User: The target is an anti-sigma factor antagonist from Erythrobacter: MTGAELDWKTEERGSALIIAPSGRVDESTADNFKTNLIEHVKAAPANAVIDLAGIDYMSSRGLRALTLAQRAGQETDTTIVLARPNETMREILAISRYDMVFRVADTIEDAIGH

The starting minibinder is: SEEERAFRRRLIEGLQERFSAMLKALQAAGKPVPAPEEVEFPAEPGMTEDQRALRRKLGAILLEMGREDPEDKARILQ

Predicted complex (target, then binder):
Amino acid sequence: MTGAELDWKTEERGSALIIAPSGRVDESTADNFKTNLIEHVKAAPANAVIDLAGIDYMSSRGLRALTLAQRAGQETDTTIVLARPNETMREILAISRYDMVFRVADTIEDAIGH
Amino acid sequence: SEEERAFRRRLIEGLQERFSAMLKALQAAGKPVPAPEEVEFPAEPGMTEDQRALRRKLGAILLEMGREDPEDKARILQ
């Protein structure tokens, strides 16, 4: 059985690629999240902005995918910024201390500007 | 609200402190990190149902990280 998939949107804005997944990152979608995220980050220019506005929740496997994507971006000199987490995601990033690993921006504009 | 933000901050910090202490005790005893369903979160006076659900969710994330990725465990312990 094919696992559930997230919806993906991307937008190029100058030196940044805005990567906007939508849905819930849990055991059924985590592999889709990891594979697609890494692929988009590898295709990004100097900046990859992961827009979390459409993400309702993220499991530990989803958080691990962010780390793997960051490593992939380092190979191509791409910087990852997380943008627009909802309150749940902000708490997840805080409890995991991933808010110390990634820059977290409240708006897409802020994410791009730095 | 500011009160809700302050509560969530204290909750996160408390969970991180308790989890760190638990990991140190488990390591000293040579025991594995329990699965989230094996851990009870005792009631605290004044905690709403929504707050208890949040605590359970965040605690489960910490436990799963501790079980799945030693690098994440080290990060939590700092």

Reply: All structures and binding outcomes here are computed predictions, not experimental measurements.

User: Binder K57 rests against target Y57, while binder L77 has no lasting contact. Would the binder bind better or worse after K57R+L77F?

Reply: Better, by prediction, so this mutant becomes the parent, the design on which further changes are made. R57 forms a salt bridge with target E91, and F77 lies against target S96 and R97, though some contacts elsewhere are lost. Both the charge pairing and the ring's broad surface could help, and their contributions can't be separated.

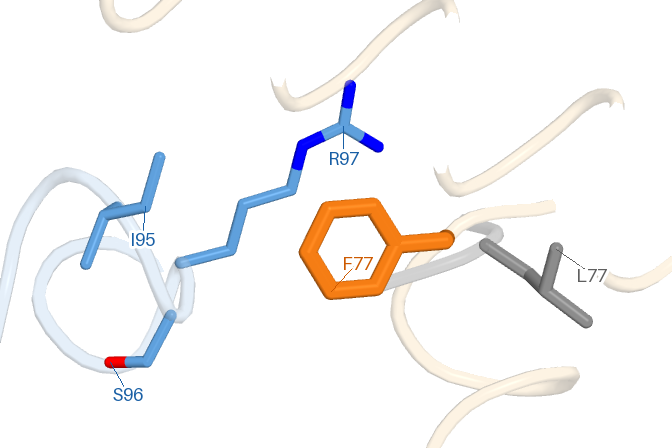
L77F beside target I95, S96 and R97 (blue), with the old side chain gray, the new one orange, and the old binder overlaid on the new pose. The close-ups each come from a single predicted structure, whose polar contacts are dashed; the discussion ignores those that don't recur across predictions.

User: Binder L62 touches target I95, and binder M65 touches target L63 and S96. Would L62M+M65Q outcompete the parent for the target?

Reply: No, it is predicted to lose. M62 still meets target I95, while Q65 meets target S60 and L63 but not S96. Binder Q16 also loses its hydrogen bond to the backbone of target I95. A polar amide may suit this partly greasy patch less well than methionine.

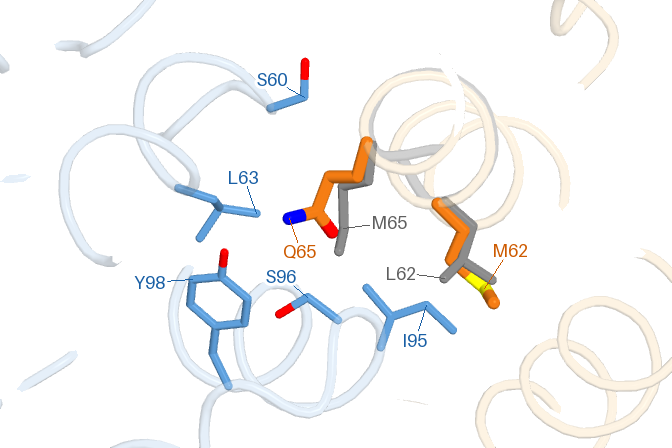
L62M+M65Q with target S60, L63, I95, S96 and Y98.

User: Binder Q16 hydrogen-bonds to the backbone of target A94 and I95, and binder E68 pairs with target R61. What's the binding outcome of Q16R+E68D?

Reply: A large predicted reduction, with a shifted pose. R16 keeps the bond to target I95 but brings its positive charge near target R97. The shorter D68 trades the salt bridge for a hydrogen bond to target Y57. Repulsion and the lost pairing may both contribute.

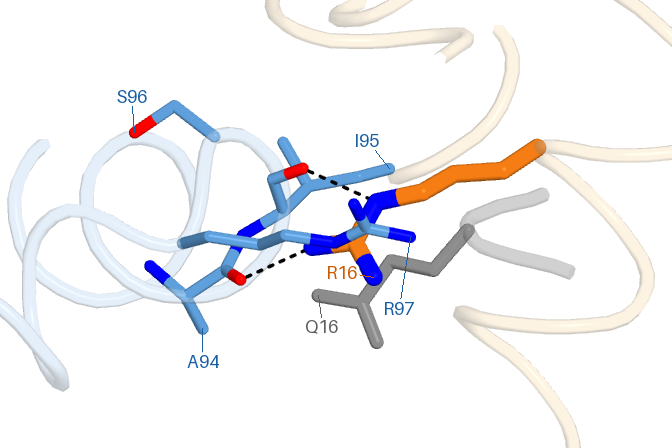
Q16R beside target A94, I95, S96 and R97.

User: Binder Q16 bonds to the target backbone, and binder F77 covers target S96 and R97. Relative to the parent, would Q16S+F77L be expected to raise or lower binding?

Reply: Lower it sharply, most likely. S16 only grazes target I95 and R97, and L77 finds no stable partner. Serine seems too short to replace glutamine's bonds, and leucine may be a poor substitute for the flat ring.

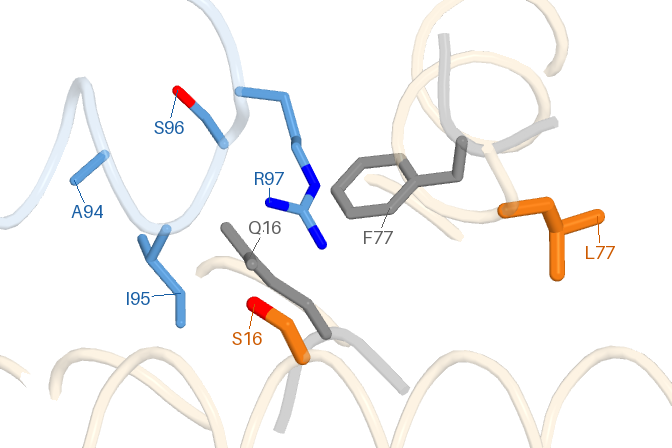
Q16S+F77L around target A94, I95, S96 and R97.

User: Binder K73 just brushes target Y98, and binder I76 leans on target R97. What happens to binding in the K73A+I76Q mutant?

Reply: It is predicted to go up, and this becomes the parent. A73 makes no regular contact, while Q76 stays against target R97 and adds a hydrogen bond through its own backbone. That bond doesn't require glutamine. Removing a lysine near an arginine-rich surface might help, but neither change is tested alone.

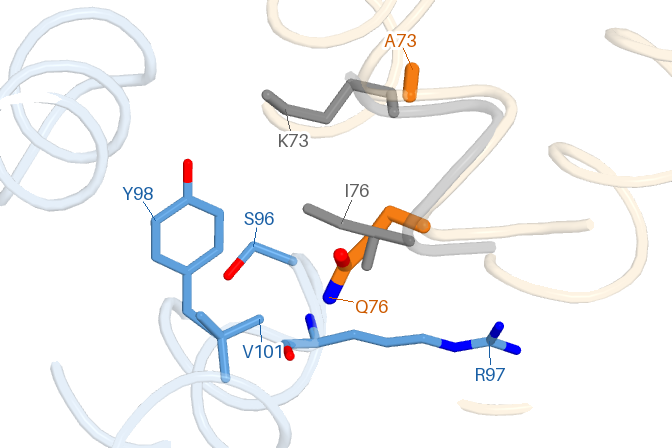
K73A+I76Q with target S96, R97, Y98 and V101.

User: In this parent, binder Q16 still bonds to target A94 and I95, and binder E68 to target R61. Would it bind better or worse after Q16R+E68D?

Reply: Worse, according to the prediction. This time D68 preserves the salt bridge, while R16 bonds to the backbone of target A94 and again sits near target R97. A loss despite the intact bridge suggests that arginine fits position 16 poorly.

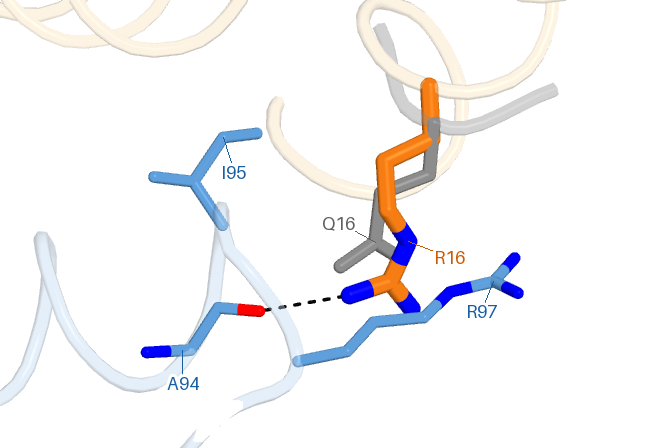
Q16R next to target A94, I95 and R97.

User: Binder L58 contacts target E91 and I95, and binder Q76 contacts target R97. Would L58F+Q76W outcompete the parent?

Reply: No, it is expected to lose by a wide margin. F58 has the same partners as leucine, and W76 keeps the backbone bond to target R97 while resting on target V101. The larger rings may be hard to accommodate, but the contacts don't explain so large a drop.

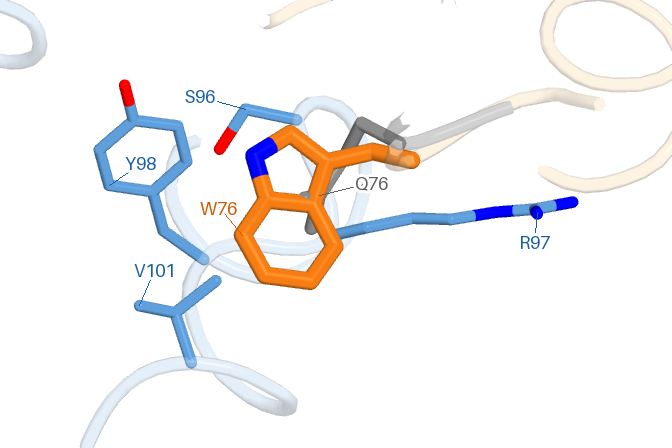
Q76W among target S96, R97, Y98 and V101.

User: With binder Q16 holding the target backbone and binder F77 against target S96 and R97, what's the binding outcome of Q16S+F77L on this parent?

Reply: A steep computed reduction. S16 again hardly reaches the target. L77 does touch target S96, and its backbone bonds to target R97, but binder Q76 loses its equivalent bond. These contacts apparently can't make up for glutamine's reach and phenylalanine's surface.

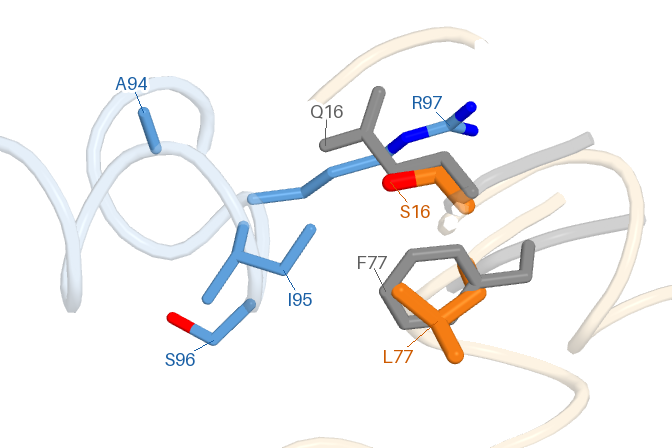
Q16S+F77L near target A94, I95, S96 and R97.

User: Binder I61 nestles against target I92 and I95, while binder Q16 bonds to the nearby target backbone. Would Q16S+I61D be expected to raise or lower binding?

Reply: Lower it greatly, the prediction says. The mutant can't be placed reliably on the target, so its contacts are unknown. Burying aspartate's charge against isoleucines is probably costly, on top of shortening Q16.

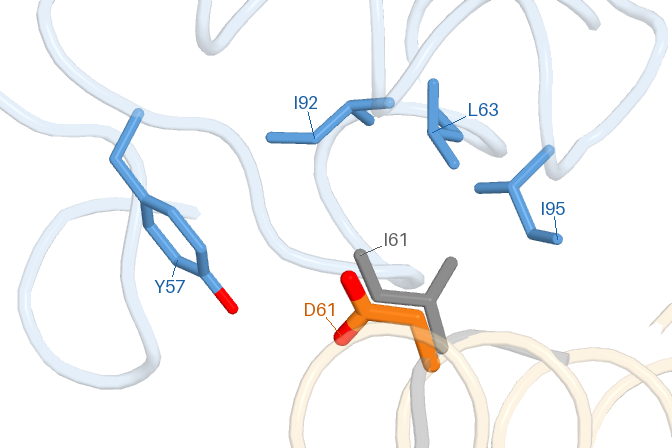
I61D overlaid on the parent's pose, with target Y57, L63, I92 and I95.

User: Binder Q16 bonds to target A94 and I95, and binder Q76 lies along target R97. What happens to binding with Q16S+Q76F?

Reply: Predicted binding goes down, and the binder repositions. S16 only skims target I95, while F76 settles among target S60, L63, S96 and Y98. Binder E64 gains a salt bridge to target R24, but binder R8 loses those to target E87 and E91. The new contacts seem not to repay the ones given up.

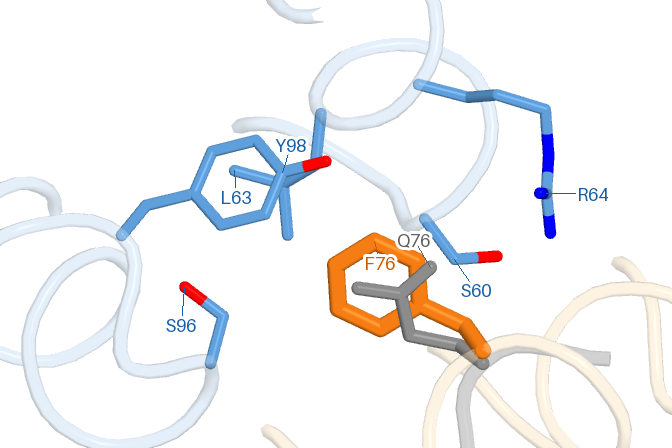
Q76F with target S60, L63, R64, S96 and Y98, the old binder overlaid on the new pose.

User: Binder K24 has no consistent target partner, and binder F77 sits on target S96 and R97. Would the binder bind better or worse after K24E+F77L?

Reply: Much worse, as modelled. E24 also stays out of contact. L77 touches target R97 and takes over the backbone bond from binder Q76, but misses target S96. Losing the ring is the likelier cause, given the other F77L mutants, although the charge reversal could act indirectly.

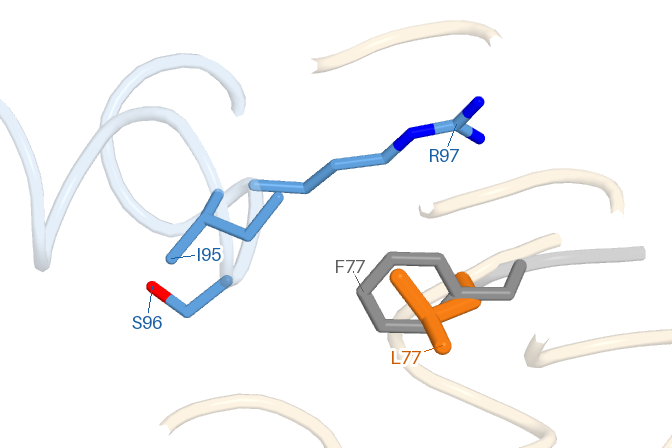
F77L beside target I95, S96 and R97.

User: Binder G66 doesn't engage the target, whereas binder Q16 bonds to its backbone. Would Q16S+G66L outcompete the parent?

Reply: No, it is predicted to fall far behind. Neither new residue holds a contact, and the pose moves, separating binder L15 from target I95 and binder M65 from target S96. Besides the missing glutamine bonds, a bulky side chain in place of glycine may disturb the binder's own packing.

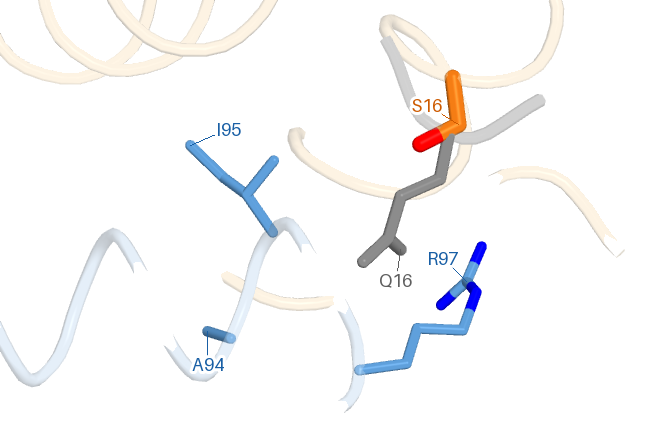
Q16S near target A94, I95 and R97.

User: Binder I61 touches target I92 and I95, and binder R75 has no persistent contact in this parent. What's the binding outcome of I61D+R75E?

Reply: A major predicted reduction, with no trustworthy bound arrangement. Both mutants carrying I61D end this way, which suggests that this hydrophobic patch rejects a charge, though each includes a second change.

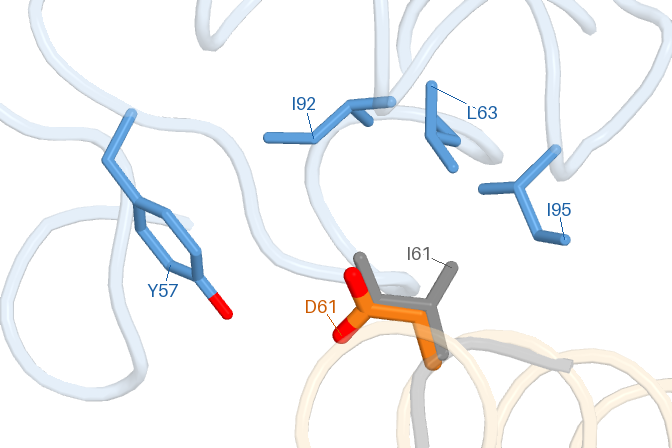
I61D superimposed on the parent's pose, beside target Y57, L63, I92 and I95.

User: Binder L54 makes glancing contact with target E91, and binder Q76 touches and bonds to target R97. Would L54M+Q76I be expected to raise or lower binding?

Reply: Raise it, by prediction, and this becomes the parent. M54 has no firm contact. I76, the starting residue restored, now spans target R97, Y98 and V101, and binder E68 and D69 gain packing against the target. Isoleucine plausibly suits that largely nonpolar patch. Still, the earlier mutant that removes it also improves, so the accompanying changes may matter in ways the contacts don't show.

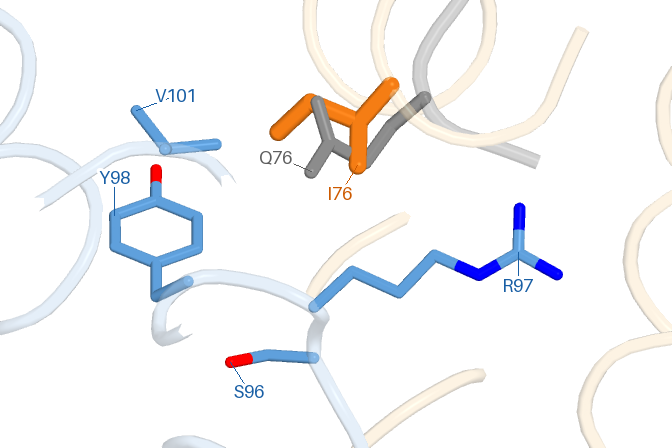
Q76I with target S96, R97, Y98 and V101.

User: Binder L58 lies against target E91 and I95, and binder F77 against target S96 and R97. What happens to binding with L58A+F77D?

Reply: It is expected to plunge, and no dependable pose emerges. Alanine removes most of one hydrophobic side chain, and aspartate replaces another with a charge. Any attraction to target R97 apparently fails to compensate.

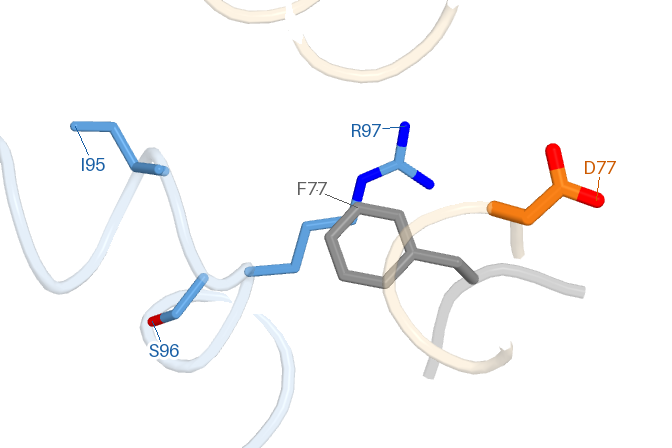
F77D with target I95, S96 and R97.

User: Binder D72 hydrogen-bonds to target T67 and Y98, and binder F77 covers target S96 and R97. Would the binder bind better or worse after D72W+F77Q?

Reply: Far worse, in the prediction. W72 rests on target S96 and Y98 and bonds to the backbone of S96, while Q77 disengages. Binder M65 loses target S96, and binder E68 and D69 lose some packing. Tryptophan may displace its neighbours, compounding the loss of the F77 ring.

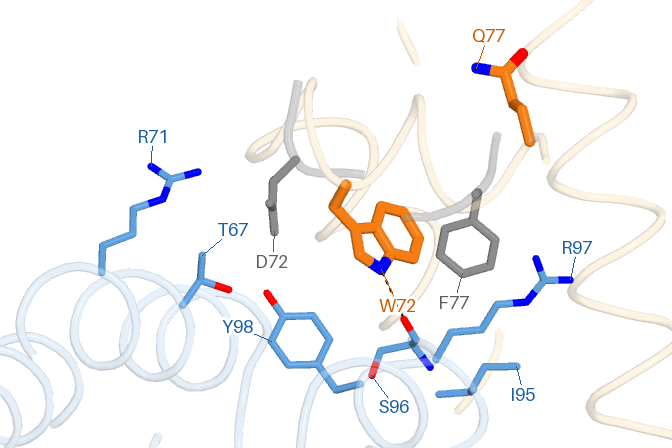
D72W+F77Q among target T67, R71, S96, R97 and Y98.

User: Binder L58 touches target E91 and I95, and binder D72 bonds to target T67 and Y98. Would L58E+D72L outcompete the parent?

Reply: No, its predicted binding is weaker. E58 keeps only target I95, and L72 touches target T67 without the hydrogen bonds. Glutamate probably sits poorly near acidic target E91, and leucine's side chain cannot accept bonds from hydroxyl groups as aspartate does.

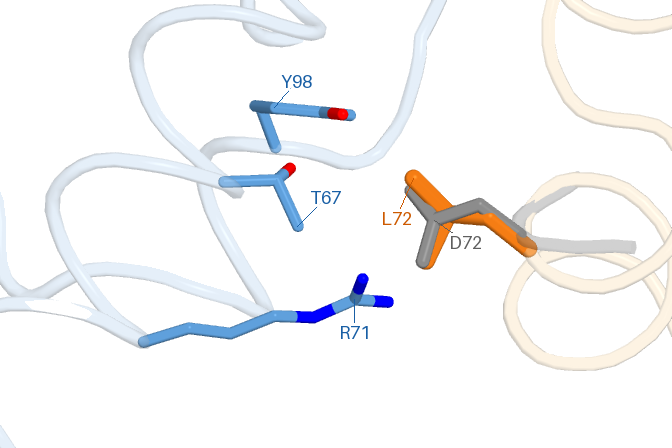
D72L beside target T67, R71 and Y98.

User: Which design comes out best overall?

Reply: The parent produced by L54M+Q76I: SEEERAFRRRLIEGLQERFSAMLKALQAAGKPVPAPEEVEFPAEPGMTEDQRAMRRRLGAILLEMGREDPEDAARIFQ

It carries forward K57R+L77F, K73A+I76Q and L54M+Q76I. Position 76 returns to isoleucine, so the net difference is L54M+K57R+K73A+L77F. It is predicted to bind far better than the start, with a confidently modelled interface.

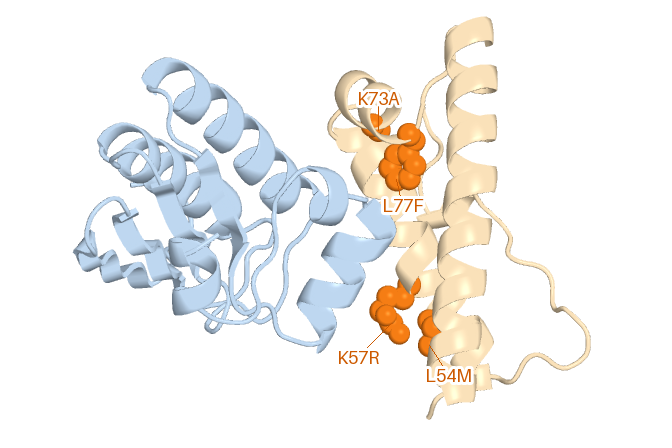
The whole final complex, with the target pale blue, the binder pale orange, and side chains that differ from the start as orange spheres.

User: What does this target want from a binder?

Reply: The predictions favor a hydrophobic cluster around target I95, supplied by binder I12, L15, L58, I61 and L62. Beside it, binder position 16 suits glutamine, which is neutral and long enough to bond to the backbone of target A94 and I95. The target's S96, R97, Y98 and V101 are covered by an aromatic ring at binder position 77, methionine at 65 and a medium-sized residue such as isoleucine at 76.

Polar contacts complete the interface: binder R8 and R57 pair with target E91, binder D69 pairs with target R64, binder E68 lies against target R61 and R64, and binder D72 bonds to target T67 and Y98.

On the binder, the predictions disfavor acids at 58 or 61, serine or arginine at 16, large rings at 76, hydrophobic replacements at 72, and losing phenylalanine at 77. Because every mutant combines two changes, each single-position preference remains an inference.